# Minibinder variants against Bacteroidota pyruvate kinase

A loop phenylalanine, surrounded by binder side chains, marks this site on pyruvate kinase from Bacteroidota. Every structure and binding outcome here is computed rather than measured.

Target sequence: MRQLKVGDKLYNTKQEGFNDFVRYSFSEVVRLTKTLAVLRNGVKLINQPRISYITEDIGYSVNRQKGVHWHLVSLEAIRKAQIENEKIAAYEWFENKKFSLQEKQWIYKQFKKMSEGEQ

Starting minibinder, 91 residues: LYREILGVFEEMEREFARLKGFTPEDKRQFRDMFREGQRMAREGASLKAFHALFFRMKKEFVKVAKTAEARRVMQPLAGRLYQLIMRLAHQ

Predicted structure:
Amino acid sequence: MRQLKVGDKLYNTKQEGFNDFVRYSFSEVVRLTKTLAVLRNGVKLINQPRISYITEDIGYSVNRQKGVHWHLVSLEAIRKAQIENEKIAAYEWFENKKFSLQEKQWIYKQFKKMSEGEQ
Amino acid sequence: LYREILGVFEEMEREFARLKGFTPEDKRQFRDMFREGQRMAREGASLKAFHALFFRMKKEFVKVAKTAEARRVMQPLAGRLYQLIMRLAHQ
């Protein structure tokens, strides 16, 4: 359990409703005050470490935002974030893309082939 | 805080009941989970208990919610619920 210093890298996770993915955000400490660590993205953390009840990681609460925590970056956090980013990219691509008729025909054909091949 | 959590579970029950594209069994299962959440909020249940219920609801929702309308209606409520539940960590 330690105080944050300038250059420390942190992440936040956000469960967005019932999505089957978790959104990771990353930032770093750029300035310290007496009680706060200010991140590059403007987030202000209370520079008092605590163990997260849910994740058992060392965490730092966002000033004046109960229930929002940031955590020191680890290799495991980076690995998990990469996995989640791929899920999010695929999800958002399908949610936002307007498929042309040609694209719809190609997609239909691929899924039809899969169904026929599975039999 | 618990009053806010209770309100979100009540709204989820009401909004989910109006959705189409779910079997009667799914409707019953989700209604029961929302009512469990309401009871837990009245009793002042722990963060751990709410977190477990939330992830059970998420698991079941992912399995059965196949329409954009179901996601559009329920996702904002689920997001608000999760934020409220996580605020219990600071109580």
């Amino acid at each position: 359990m330690r105080q944050l210093k300038v250059g420390d890298k942190l992440y936040n996770t956000k469960q967005e409703g019932f999505n089957d993915f978790v959104r990771y955000s990353f930032s770093e400490v750029v300035r310290l005050t007496k009680t706060l660590a200010v991140l590059r993205n403007g987030v202000k953390l209370i520079n008092q470490p605590r163990i997260s009840y849910i994740t058992e990681d060392i965490g730092y609460s966002v000033n004046r935002q109960k229930g929002v925590h940031w955590h020191l970056v680890s290799l495991e956090a980076i690995r998990k974030a990469q996995i989640e980013n791929e899920k999010i990219a695929a999800y958002e691509w399908f949610e936002n893309k307007k498929f042309s008729l040609q694209e719809k025909q190609w997609i239909y054909k691929q899924f039809k082939k899969m169904s026929e091949g599975e039999q | 805080l618990y009053r806010e959590i209770l309100g979100v579970f009540e709204e989820m029950e009401r909004e989910f009941a109006r959705l189409k594209g779910f079997t009667p069994e799914d409707k019953r299962q989700f209604r029961d989970m929302f009512r469990e959440g309401q009871r837990m909020a009245r009793e002042g249940a722990s963060l751990k208990a709410f977190h477990a219920l939330f992830f059970r609801m998420k698991k079941e929702f992912v399995k059965v919610a196949k329409t954009a309308e179901a996601r559009r209606v329920m996702q904002p409520l689920a997001g608000r619920l999760y934020q409220l539940i996580m605020r219990l960590a600071h109580q």

That phenylalanine, target F18, meets binder helices 1, 3 and 4, with target Q15 nearby. Another part of the site comprises target loop residues Y53, I54, K66 and G67. Each variant is compared with the parent, the best design at that point, and its edits are discarded unless stated otherwise.

## The F18 loop and the start of helix 3

The F54A+Y82W variant underperforms the parent in predicted binding. Binder F54 in helix 3 lies against target Q15 and F18, and binder Y82 in helix 4 also meets Q15. The variant cannot be placed reliably, which could reflect the missing ring at 54, the larger ring at 82, or both.

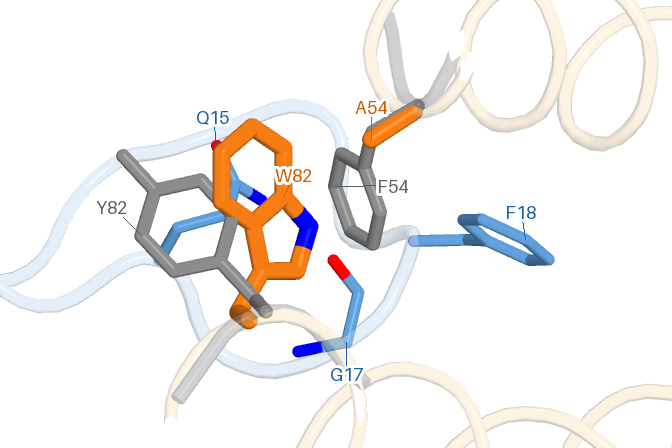
F54A+Y82W is overlaid on the parent's pose near target Q15, G17 and F18, with old side chains gray, new ones orange and target residues blue. The close-ups each come from a single predicted structure, whose polar contacts are dashed; the description keeps to bonds found in a majority of the models.

Q75N makes little difference to predicted binding. The shorter amide in helix 4 keeps the hydrogen bonds to target N19 and the F18 backbone but gives up packing against F18, while binder K58 gains a hydrogen bond to target Q15. Either amide seems adequate, and the parent retains Q75.

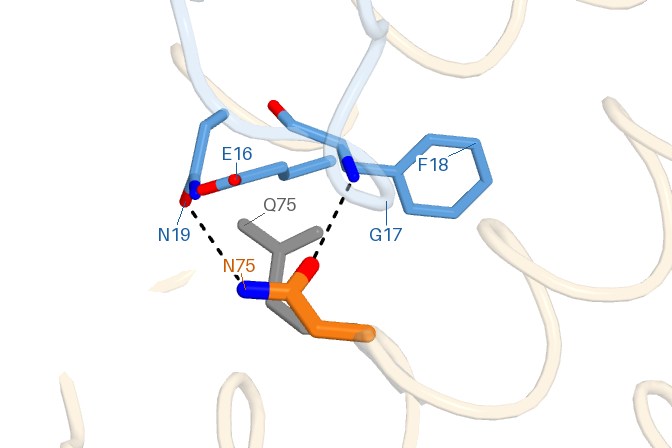
Q75N is shown with target E16, G17, F18 and N19.

In modelled binding, the L47P variant is improved. Leucine touches target I54, whereas proline touches both Y53 and I54. Binder K58 gains a hydrogen bond to target Q15 and binder A89 meets target I54, although binder H90 loses its contacts with target K66 and G67. Proline often suits a helix's first turn and may steady the start of helix 3. L47P is carried forward.

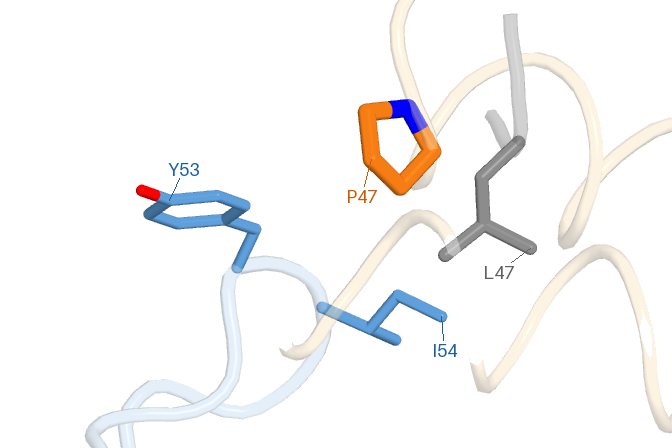
L47P is shown with target Y53 and I54.

## Helix 3 and its neighbours

The K58E+R87H variant falls far below the parent in predicted binding. Binder K58 hydrogen-bonds to target Q15 and lies along F18, while binder R87 in helix 4 rests against target K66. No dependable arrangement emerges for the variant. A shorter, acidic residue at 58 may suit the loop bearing target D20 poorly, but neither edit is isolated.

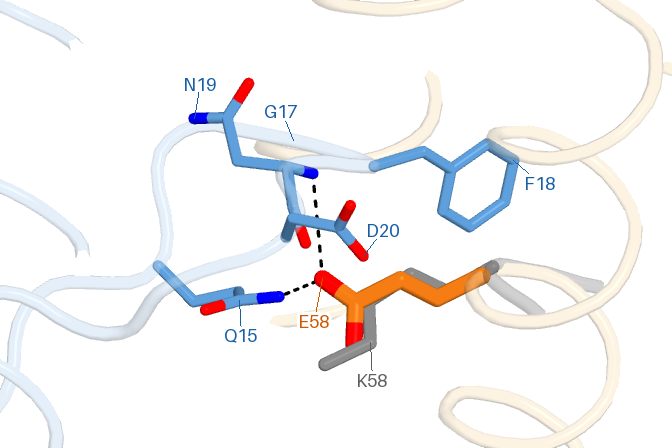
K58E is shown with target Q15, F18, N19 and D20.

F54H severely impairs predicted binding. The parent's phenyl ring contacts target Q15 and F18, and with histidine the binder has no well-defined position. This single edit suggests that a smaller, more polar ring cannot supply the nonpolar surface needed here.

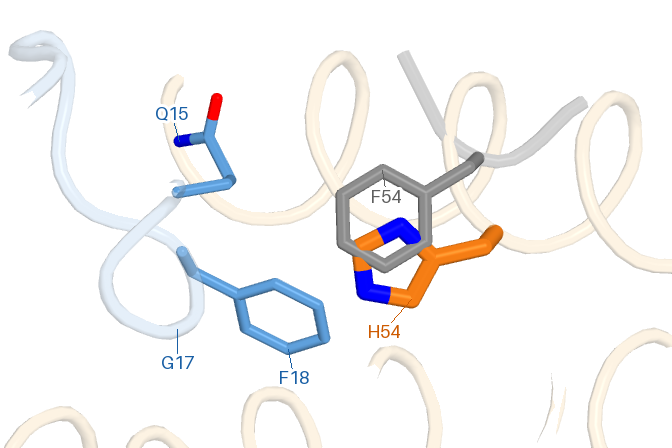
F54H is shown with target Q15, G17 and F18.

In computed binding, the M12I+M57I variant is greatly impaired. Both methionines, from helices 1 and 3 respectively, touch target F18, and the variant's placement is uncertain. Isoleucine is also hydrophobic, but it is shorter and branches near the backbone, so it may follow the ring less closely.

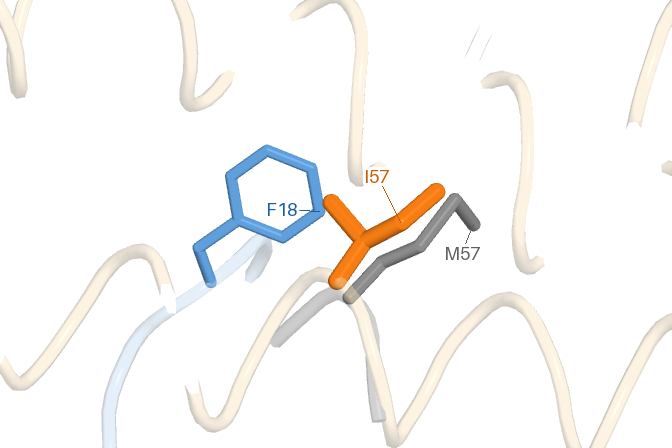
M57I is shown beside target F18.

The K58R+Q75R variant is predicted to bind far less well than the parent. Binder K58 and Q75 both flank target F18, with lysine hydrogen-bonding to target Q15 and glutamine to target N19 and the F18 backbone. The variant yields no trustworthy complex. Position 58 keeps its charge, so bulk, hydrogen-bond geometry or the added charge at 75 may be responsible.

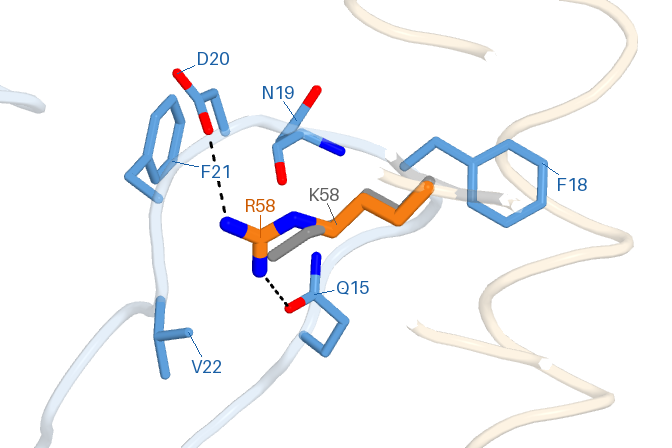
K58R is shown with the target stretch that includes Q15, F18, D20 and V22.

H51G sharply weakens modelled binding. Binder H51 in helix 3 rests on target I54, and the glycine variant finds no settled position. Glycine removes the contacting side chain and tends to loosen helices, either of which could explain the loss.

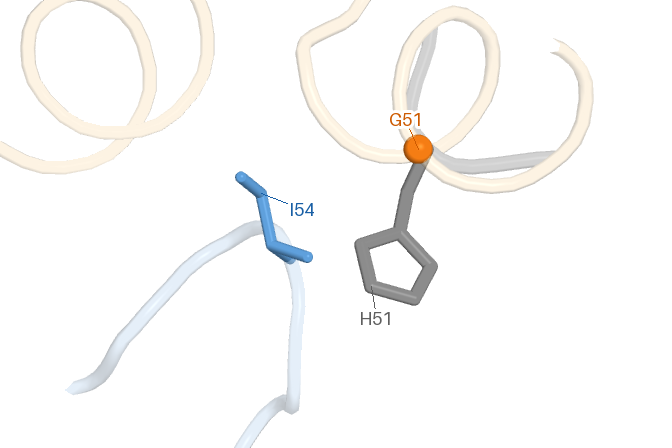
H51G is shown beside target I54.

For F54Y+M57I, predicted binding is much poorer. Both original residues contact target F18, and binder F54 also meets target Q15, but the replacements' contacts cannot be assigned. The added hydroxyl may be hard to bury, although M57I also appears in an earlier unfavorable pair and could account for the result.

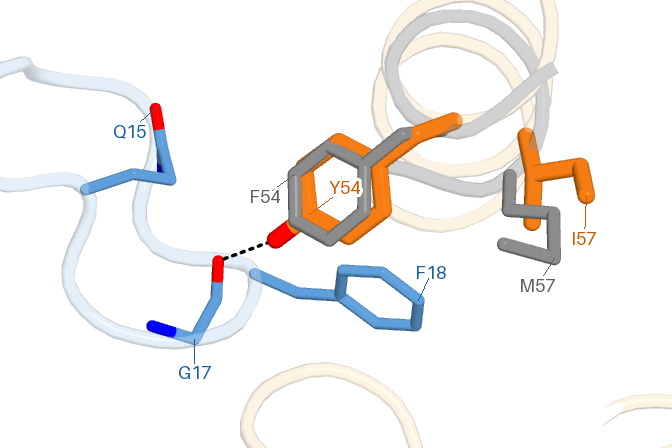
F54Y+M57I is shown with target Q15, G17 and F18.

The H51I+V62R variant trails the parent by a wide margin in computed binding. Along helix 3, H51 meets target I54 and V62 meets target D20. Pairing two isoleucines and setting arginine near aspartate both seem chemically reasonable, yet no convincing complex results. The parent's contacts do not explain why.

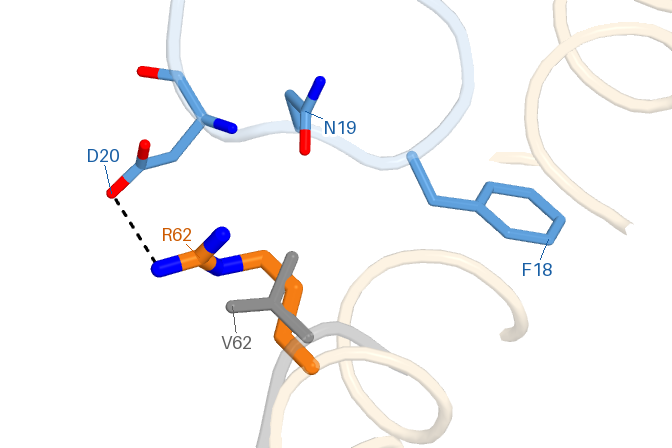
V62R is shown with target F18, N19 and D20.

## The end of helix 4

R87E+H90D improves predicted binding. In the parent, binder H90 touches target S52 and H69 and hydrogen-bonds to the latter. Aspartate keeps a bond to H69 and adds a salt bridge with target R50 and a hydrogen bond to the target G67 backbone. Binder E87 lies against target K66, as arginine does, while binder P47 loses contact with target Y53. Acidic residues plausibly complement this basic patch, though their separate shares are unknown. Both edits enter the parent.

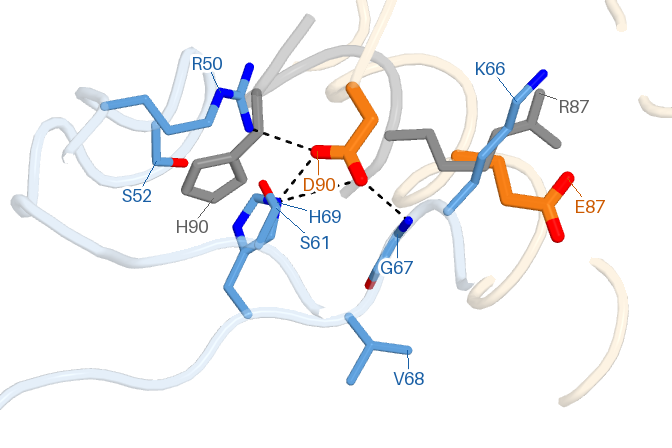
R87E+H90D is shown with target R50, S52, K66, G67 and H69.

## The pocket around F18

In modelled binding, the P47T+A78K variant is heavily impaired. Binder P47 touches target I54, and A78 in helix 4 sits against target G17 and F18. The variant has no reliable bound arrangement. Lysine may crowd the loop where alanine fits, and losing the proline may also contribute.

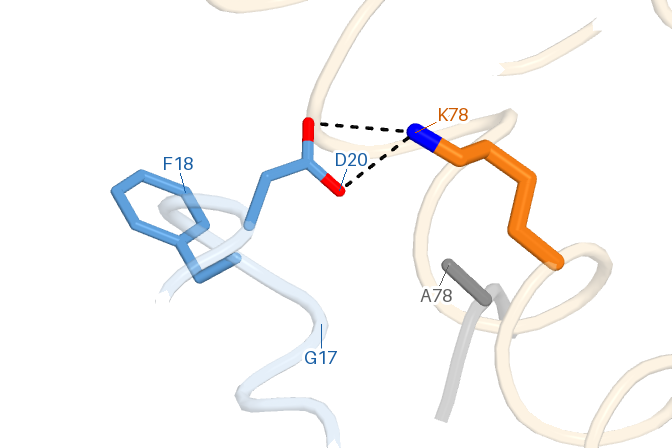
A78K is shown with target G17, F18 and D20.

The F61Y+A78L variant greatly underperforms the parent in predicted binding. Y61 in helix 3 and L78 both still touch target F18, but position 78 loses target G17. Binder M12 and F54 part from F18 as binder R71 and M74 meet it. Farther away, binder P47 leaves target I54 and binder D90 gains a hydrogen bond to target S61. The larger side chains appear to displace F18 within its pocket.

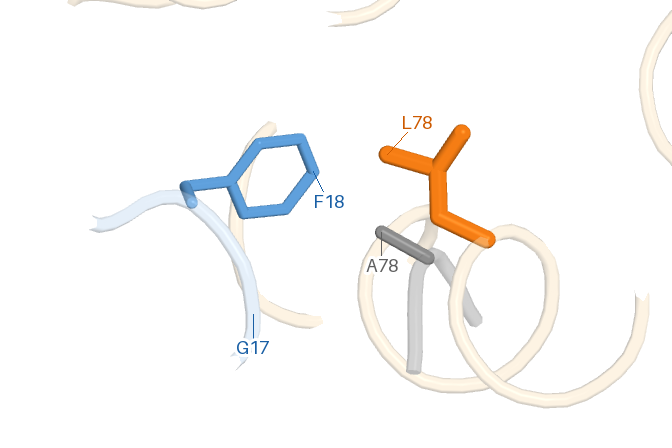
A78L is shown with target G17 and F18.

F61R+Y82F lowers expected binding. Arginine keeps position 61's contact with target F18 and also reaches D20, while binder F82, like the tyrosine, touches target Q15. Binder K58 gains packing against Q15 and binder V64 against F18, but binder F55 loses Q15 and binder V62 loses D20. A charge beside the F18 ring or the missing hydroxyl at 82 could be the cost.

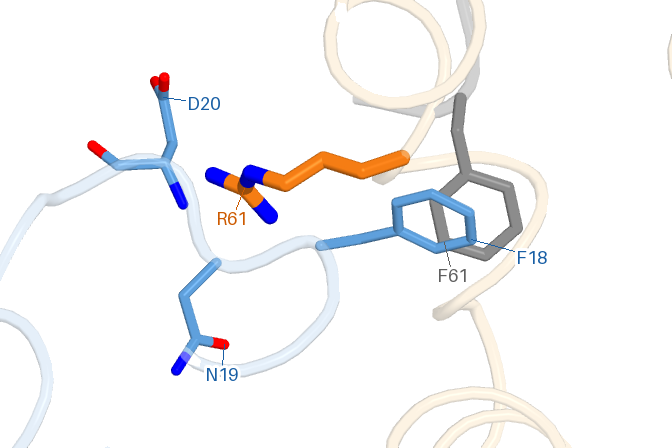
F61R is shown with target F18, N19 and D20.

For M12L+K58W, computed binding is far weaker. Binder M12 and K58 both border target F18, and the lysine hydrogen-bonds to target Q15. The variant's position is unresolved. Branched leucine and bulky tryptophan may fit less readily than the flexible chains they replace.

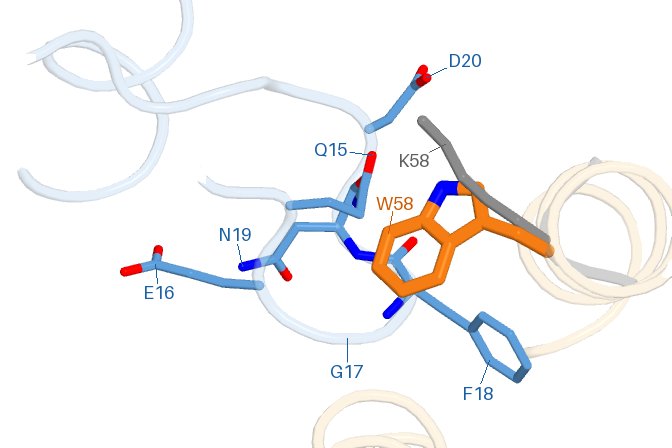
K58W is overlaid on the parent's pose beside target Q15 through D20.

## The edge at Y53 and I54

The K48Y+M57F variant falls far short of the parent in predicted binding. Binder K48, early in helix 3, only grazes target Y53, I54 and E56, whereas binder M57 lies against target F18. The variant cannot be positioned with confidence. Crowding of F18 by a rigid ring is plausible, but an effect of K48Y cannot be excluded.

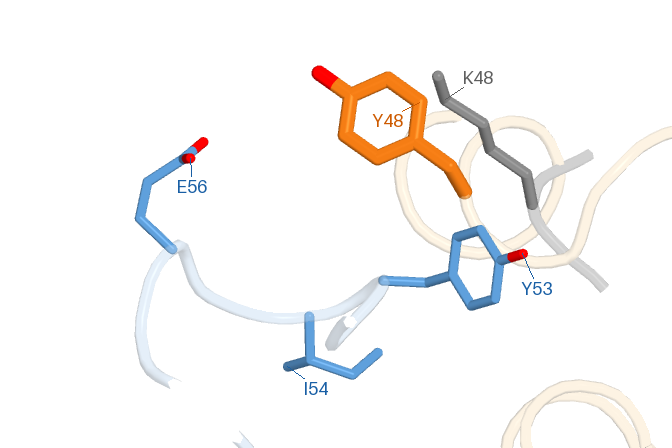
K48Y is shown with target Y53, I54 and E56.

S46D+Q75N strengthens modelled binding. Binder S46, in the loop before helix 3, has no consistent partner, whereas aspartate rests against target Y53 and hydrogen-bonds to it. Binder P47 and K48 also gain contact with Y53, though P47 leaves target I54. Binder N75 again keeps the hydrogen bonds while losing packing against target F18. Since Q75N alone changes little in an earlier parent, S46D is the likelier source of the gain. Both edits are kept.

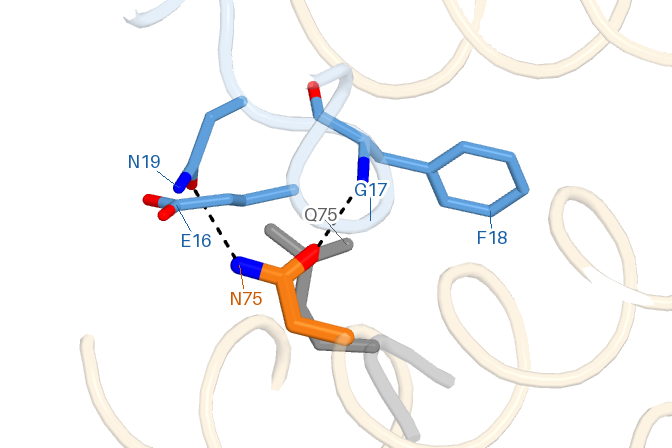
Q75N is shown beside target E16, G17, F18 and N19.

In predicted binding, the Y82R+I85W variant is impaired. Arginine still touches target Q15, and tryptophan in helix 4, like the isoleucine, only brushes target I54. Binder F55 loses its contact with target Q15. The pair may disturb packing around Q15 without adding useful surface.

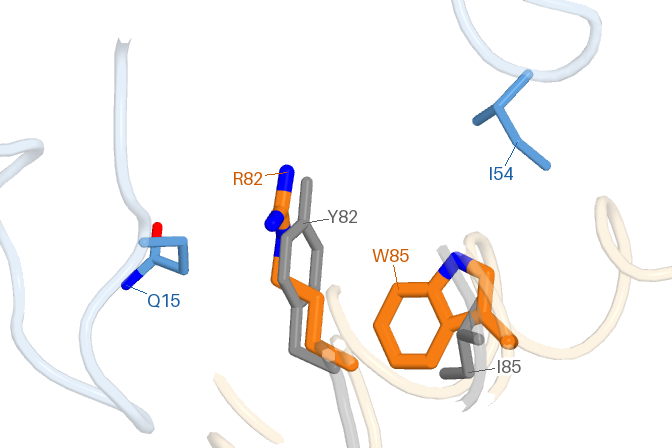
Y82R+I85W is shown with target Q15 and I54.

## The whole interface

The best design is S46D+L47P+Q75N+R87E+H90D. It is predicted to bind far better than the start, with a confidently modelled interface. In this model binder R71 forms a salt bridge with target E95, while the bridge between binder D90 and target R50 is not seen.

Final sequence: LYREILGVFEEMEREFARLKGFTPEDKRQFRDMFREGQRMAREGADPKAFHALFFRMKKEFVKVAKTAEARRVMNPLAGRLYQLIMELADQ

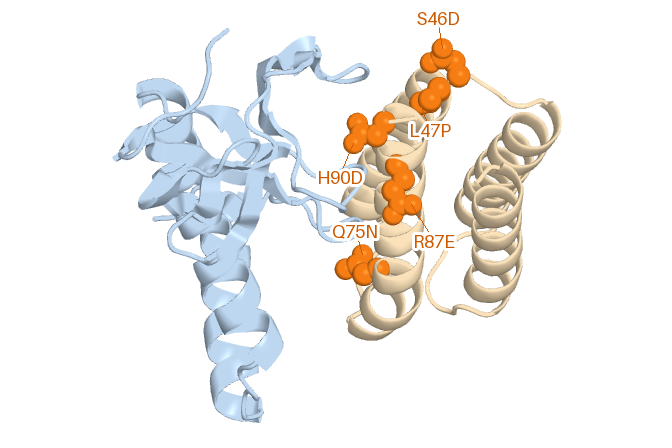
The final complex shows the target in pale blue and the binder in pale orange, with side chains that differ from the start as orange spheres.

The predictions favor a close-fitting, largely nonpolar pocket for target F18, built from flexible methionines at binder 12 and 57, phenylalanines at 54 and 61, lysine at 58 and a small alanine at 78. An amide at binder 75 bonds to the same loop, while binder K58, F55 and Y82 engage target Q15. Around target Y53 and I54, they favor aspartate at binder 46, proline at 47 and histidine at 51. Near target K66 and H69, they favor acidic residues at binder 87 and 90.

The clearest edits to avoid are F54H and H51G, each predicted to be very damaging alone. Extra bulk, branching or altered charge around target F18 is also disfavored, although that evidence comes from paired edits and says more about the pocket as a whole than about any one position.